# Mutating a nanobody against a DUF2293 protein

The target is a DUF2293 domain-containing protein from Alphaproteobacteria.

Target sequence: MVFLGLRQDWRDSAAVKWKEGPHMSRVDDLKAVLRRLVPDLPRYDEGAVLDHALHSRGLRMASAEAAAWLSLVAHARHVYTEYDDLIASGYDRDAARFFVVDDLNTALGDWGCRRRVSPEEIPVD

Starting nanobody, numbered sequentially along the chain: QVQLVESGGGLVQVGGSLRLSCVVSGSDFSRKIVGWYRQAPGKRREMVADISSGGYTYYAGSVKGRFTISRDNAKKTSYLQMNNVKPEDTGVYYCRLWGKDDYWGQGTQVTVSS

Predicted structure:
């Protein structure tokens, strides 16, 4: 690991390698994935997706790619579709996924995403 | 601003058929879920059918196989085809447009007579 340009006597690299806090290194990895997947994602949506990816129990050990993707899809489902309202109205999960998949993919497409989801890929939560 | 106008209600004999229409103005109809709901006297309004922006449909168990919901995005119109109607289908039928705010029509009366 190289500390270019920011060496402040700086922690040397010396005998002990800094263990980066998971939040700093992983946040940068997640941001890089999101910028590739959804280049037009609004900043506040990015913040919500990052928060979900960093703090969800099932995603903490996942790759940055998987965690970013699953969090992005969950965020779009929750905020940009009627999924939660359909569940509250008594829809079963399979029906709700089919009901919203087109709106979900529209949101992803509006953000520049080339990847699409099928109903089966939508997280249940 | 957003308006939903139902039509096509009336008197229908048991076992008969009736087609309801809902014309929507003032909204991006093609991107919204449209539904049909009904209310019998003394009862709460209940879901009859919903249709997604992509054309997927969901029905109450009591009407499945007898009723068909459809949409025509060019005309901003939803249809409810009611076949083999039963006395329990009697009520006021409302069109619903889903969204941040739900929008409802004023309703059209369907009365099933024996």
């Amino acid at each position: 690991m190289v500390f270019l340009g920011l060496r402040q006597d700086w922690r040397d690299s010396a005998a002990v390698k800094w263990k980066e806090g998971p939040h700093m290194s992983r946040v940068d990895d997640l941001k890089a994935v999101l910028r590739r997947l959804v280049p037009d994602l609004p900043r506040y949506d990015e913040g919500a997706v990052l928060d979900h990816a960093l703090h969800s129990r099932g995603l903490r050990m996942a790759s940055a790619e998987a965690a970013a993707w699953l969090s992005l899809v969950a965020h779009a489902r929750h905020v940009y579709t009627e999924y939660d309202d359909l569940i509250a109205s008594g829809y079963d999960r399979d029906a709700a996924r089919f009901f919203v998949v087109d709106d979900l993919n529209t949101a992803l497409g509006d953000w520049g995403c080339r990847r699409r989801v099928s109903p089966e890929e939508i997280p249940v939560d | 601003q957003v308006q939903l106008v139902e039509s096509g209600g009336g008197l229908v004999q048991v076992g008969g058929s009736l087609r309801l229409s809902c014309v929507v103005s003032g909204s991006d109809f093609s991107r919204k879920i449209v539904g049909w709901y009904r209310q019998a006297p003394g009862k709460r309004r209940e879901m009859v059918a919903d249709i997604s922006s992509g054309g997927y449909t969901y029905y109450a168990g009591s009407v499945k196989g007898r009723f068909t919901i459809s949409r025509d995005n060019a005309k901003k119109t939803s249809y409810l085809q009611m076949n083999n109607v039963k006395p329990e289908d009697t009520g006021v039928y409302y069109c619903r447009l889903w969204g941040k705010d739900d929008y409802w029509g004023q309703g059209t009366q369907v009365t099933v007579s024996s």

All structures and outcomes described here are computed predictions, and none comes from an experiment.

## CDR2 and the target's aromatic patch

The first mutant combines K32->R and Y58->L in the binder. K32 has no stable target contact, while Y58 lies against the target's Y91, A95 and F99. Predicted affinity decreases, so the starting design remains the running best. R32 finds no steady partner, and L58 keeps Y91 and F99 but loses A95. Binder M47 now touches target Y91, while binder I33 and D50 lose their packing against target L86 and Y91, respectively. Leucine may cover this patch less fully than a ring, though the two mutations are not separated.

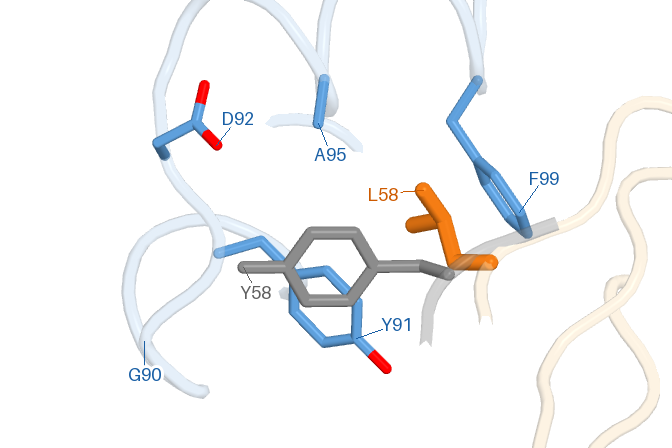
Y58->L beside target Y91, A95 and F99, with the old side chain gray, the new one orange and target residues blue. Here and below, any dashes link polar atoms that lie close in one sampled model; the text goes by what most predictions agree on, which may be fewer bonds.

Next come D50->T and S52->T. Both original residues touch target F99, and D50 also contacts and hydrogen-bonds to target Y91. Predicted binding is greatly reduced. The mutant cannot be placed reliably on the target; a lost hydrogen bond or crowding by the branched threonines could be responsible.

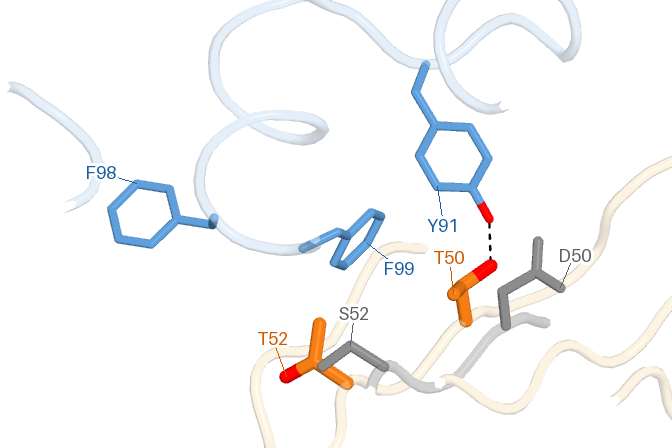
D50->T and S52->T with target Y91, F98 and F99.

G54->N adds a side chain where the binder only grazes target D102. This is expected to hurt badly, and no dependable complex emerges. Asparagine may be too bulky or the wrong shape for this turn.

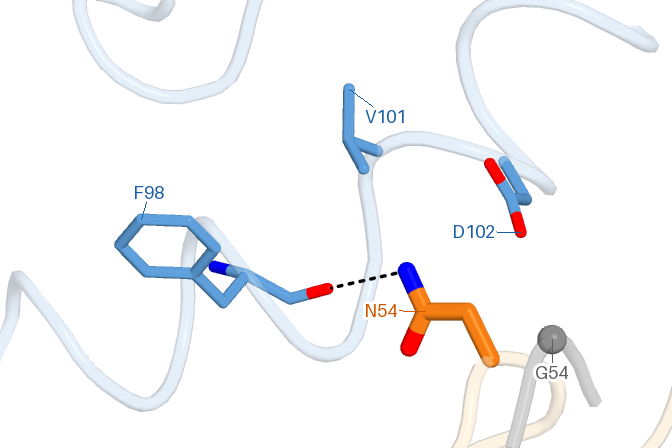
G54->N near target F98, V101 and D102.

## Contacts across the three loops

I33->S is paired with Y56->A. I33, in CDR1, rests against target E82, L86 and F99, and Y56 against target F98 and F99. Predicted affinity decreases sharply, leaving the binding mode uncertain. Shrinking both side chains probably strips nonpolar cover from F99, but neither mutation can be blamed alone.

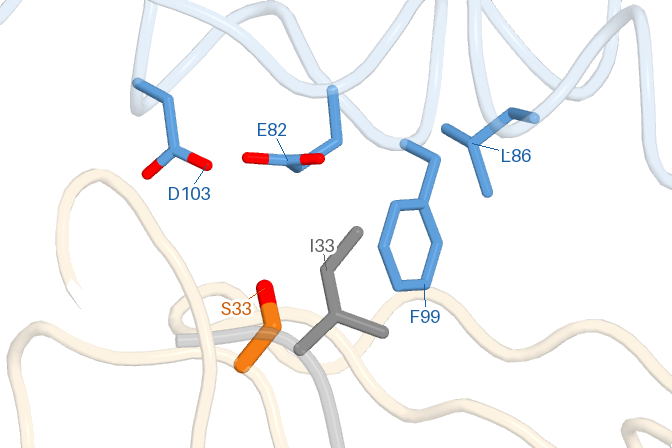
I33->S among target E82, L86, F99 and D103.

I51->M changes a residue that just brushes target F99. Predicted binding is reduced. M51 is equally marginal, but contacts shift elsewhere: the backbone of binder G54 gains a hydrogen bond to target D102, while binder I33, D50 and W98 lose packing against target L86, Y91 and D85, respectively. Isoleucine may therefore matter indirectly, by supporting the loop.

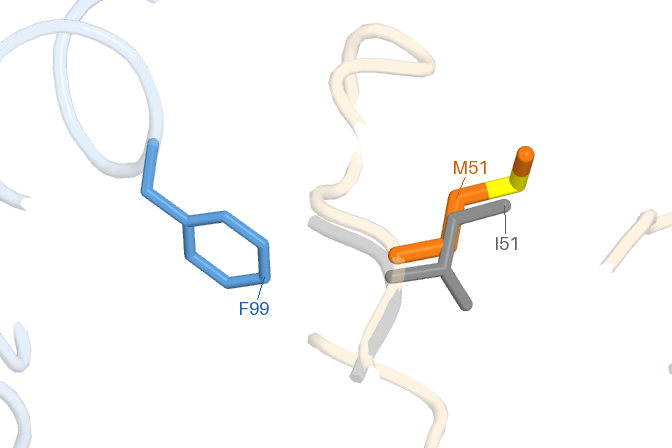
I51->M beside target F99.

R31->H alters a CDR1 residue in faint contact with target D103, T106 and D110. The mutation is expected to hurt considerably, and it yields no trustworthy placement. Such light contacts do not explain the loss, although arginine's charge may attract the aspartates from a distance.

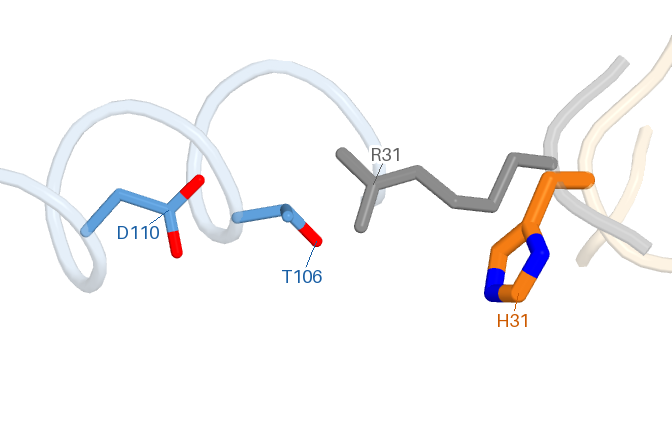
R31->H near target T106 and D110.

In CDR3, W98->L replaces a ring system that leans on target E82, D85 and L86. Predicted affinity decreases steeply, and the starting design is still the running best. The complex is too uncertain to read, but leucine probably cannot span this stretch of helix as tryptophan does.

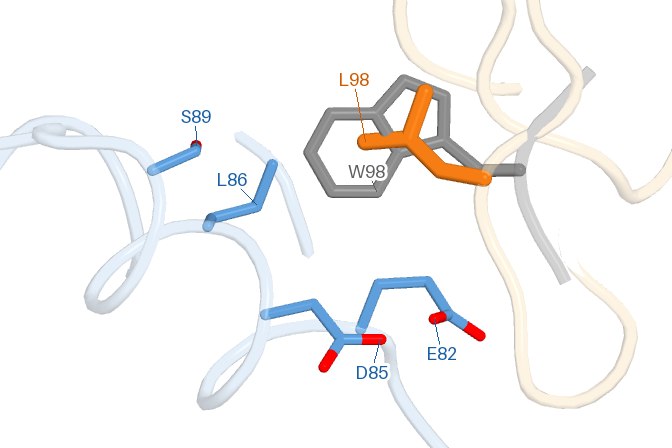
W98->L facing target E82, D85, L86 and S89.

## Around target F99 and its acidic neighbours

G54->S and Y56->R arrive together. G54 sits at the very edge of contact with target D102, and Y56 lies on target F98 and F99. Predicted binding is improved, and this mutant becomes the running best. S54 touches D102 and hydrogen-bonds to it. R56 keeps both phenylalanines, reaches target V101 and P119, and forms a salt bridge with D102. Arginine seems suited to this boundary, with a hydrocarbon stem for the rings and a charged tip for the acid, although the gain belongs to the pair.

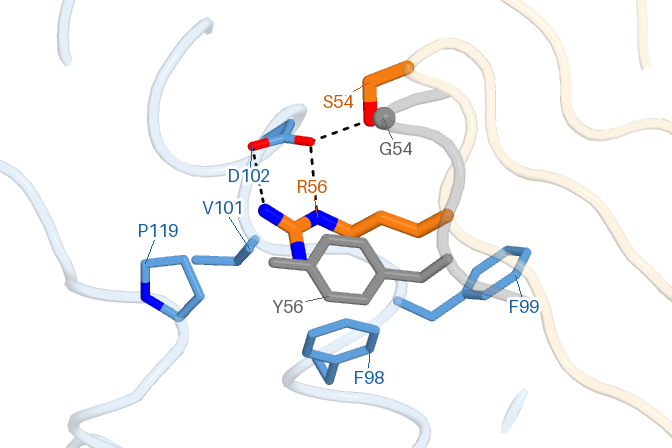
G54->S and Y56->R with target F98, F99, V101, D102 and P119.

On that background come D50->N and Y58->F. D50 hydrogen-bonds to target Y91 and touches F99, while Y58 covers target Y91, A95 and F99. The pair is expected to hurt severely, and no reliable arrangement is found. Both mutations roughly preserve shape, which suggests that the carboxylate, the tyrosine hydroxyl or both are important.

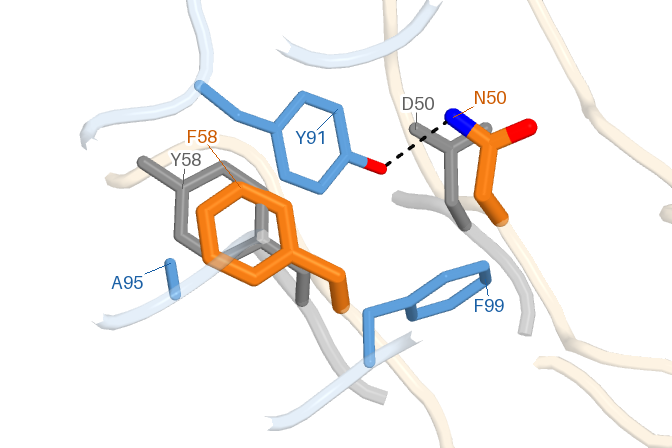
D50->N and Y58->F beside target Y91, A95 and F99.

Another mutant carries I33->M and T57->S. In the running best, I33 meets target E82 and F99, and T57 only skims F99. Predicted affinity decreases. M33 retains the same partners and S57 skims target F98 instead, so the contacts offer no clear explanation.

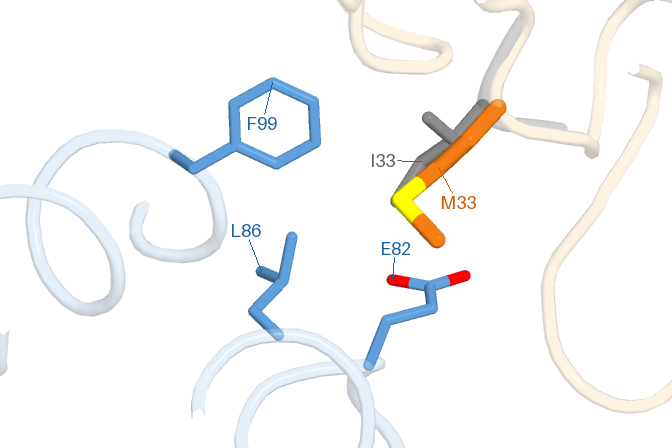
I33->M with target E82, L86 and F99.

S53->R replaces a serine that hydrogen-bonds to target D103. Predicted affinity increases, and R53 joins S54 and R56 in the running best. The arginine lies against D103 and forms salt bridges with both it and target E82, while binder W98 loses target D85. A long, positive side chain that reaches both acids probably outweighs that loss.

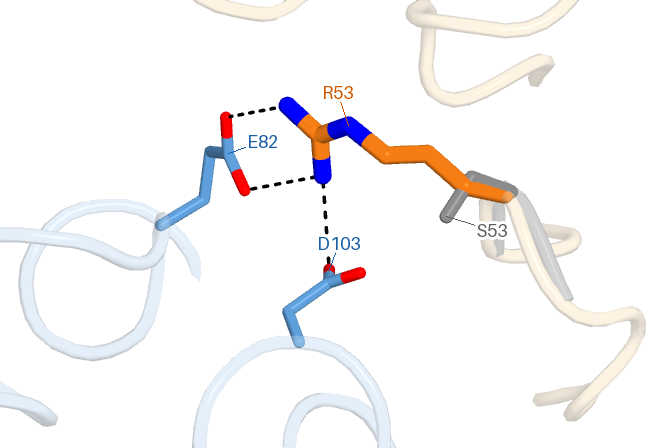
S53->R with target E82 and D103.

## Binder position 56 and the target helix

R56->Y restores the original tyrosine. In the running best, R56 contacts target F98, F99 and V101 and makes a salt bridge with D102. The reversion is expected to hurt. Y56 touches only the phenylalanines, although binder W98 regains target D85. This single mutation shows that arginine contributes to the prediction in its own right, probably through charge and reach.

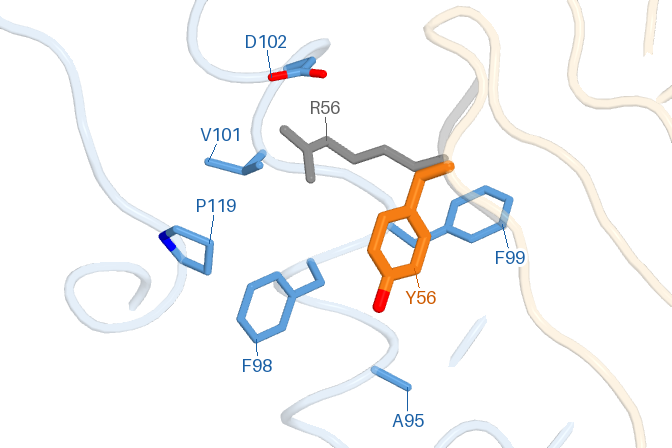
R56->Y beside target F98, F99, V101 and D102.

R56->L with T57->S changes that same arginine and the threonine that lightly touches target F99. Predicted binding is strongly reduced. L56 holds only target F98, and S57 has no lasting contact. Leucine supplies neither a charge nor a broad ring, which may explain the drop, though the serine could share responsibility.

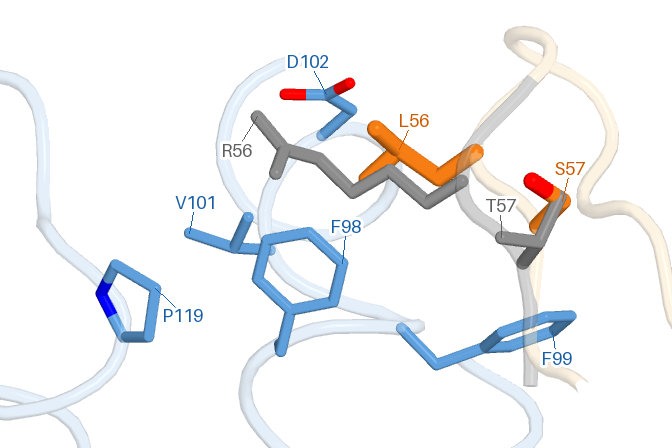
R56->L and T57->S near target F98, F99, V101 and D102.

R53->S and R56->Y revert both arginines, the first paired with target E82 and D103 and the second with target D102. A large decrease in predicted affinity follows. S53 scarcely reaches D102 and D103, and Y56 keeps just target F98 and F99. Binder I33 and W98 recover target L86 and D85, respectively, but this apparently cannot replace the salt bridges. The loss exceeds that from R56->Y alone, consistent with both arginines contributing.

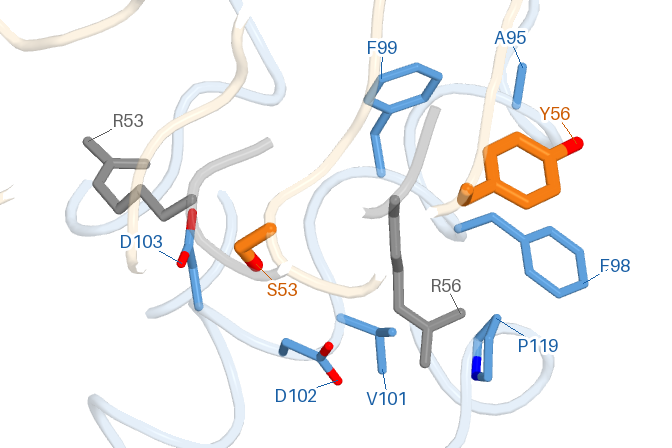
R53->S and R56->Y with target F98, F99, D102 and D103.

## Binder position 58 and target Y91

R53->S is now combined with Y58->N. R53 bridges target E82 and D103, and Y58 sits against target Y91, A95 and F99. Predicted binding is much reduced, with no credible placement to inspect. The likely cause is that a charged anchor and an aromatic one are removed at once.

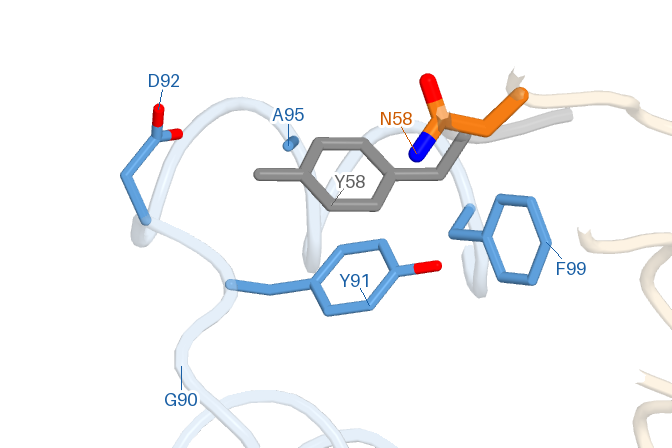
Y58->N near target Y91, A95 and F99.

Y58->Q alone replaces the ring that meets target Y91, A95 and F99. It is expected to hurt substantially. Q58 keeps Y91 and F99 but loses A95, while binder W98 picks up target D85 and S89. A flexible, polar amide is probably a poor substitute for a flat ring among aromatic neighbours.

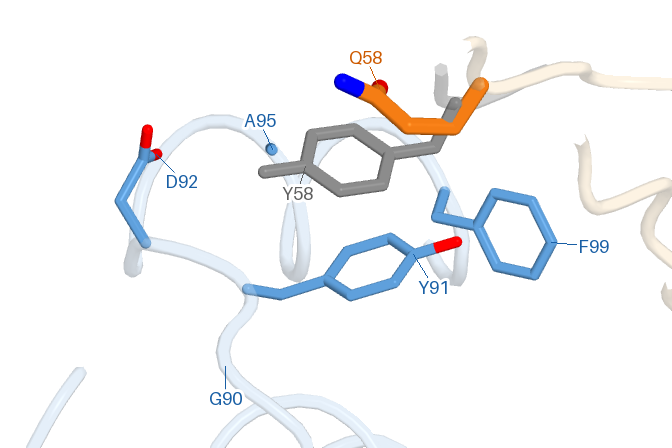
Y58->Q beside target Y91, A95 and F99.

Y58->K puts lysine in place of the same tyrosine on that target patch. Predicted affinity decreases markedly against the running best. K58 also retains target Y91 and F99 and misses A95, suggesting that a slender, charged chain can reach the rings without filling the space beside them.

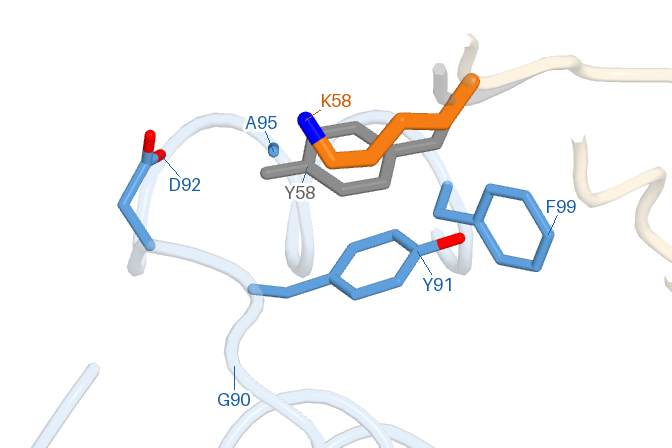
Y58->K beside target Y91, A95 and F99.

## The whole interface

The best design overall carries S53->R, G54->S and Y56->R. Its predicted binding is greatly improved over the start, and its interface is modelled with moderate confidence.

Final nanobody: QVQLVESGGGLVQVGGSLRLSCVVSGSDFSRKIVGWYRQAPGKRREMVADISRSGRTYYAGSVKGRFTISRDNAKKTSYLQMNNVKPEDTGVYYCRLWGKDDYWGQGTQVTVSS

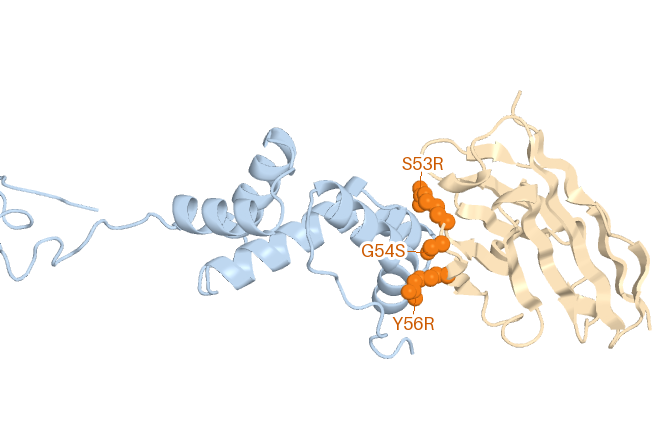
The final complex, with the target pale blue, the binder pale orange and the side chains changed by S53->R, G54->S and Y56->R as orange spheres.

The predictions favor a binder that covers the target's aromatic patch of Y91, F98 and F99 and brings positive charge to the acids around it. In CDR2, that means arginine at 53 for target E82 and D103, and arginine at 56 for target D102 and the adjacent nonpolar surface. A small serine at 54 adds a hydrogen bond to D102, though its separate benefit is untested.

They also favor keeping the binder's aromatic Y58 against target Y91, A95 and F99, its broad W98 against target E82 and L86, and its R31 and I51 despite their faint contacts. Nonpolar I33, hydrogen-bonding D50 and small S52 look worth keeping too, although they change only in double mutants. The changes to avoid are asparagine at 54, nonaromatic side chains at 58, leucine at 98, and the loss of the salt-bridging arginines.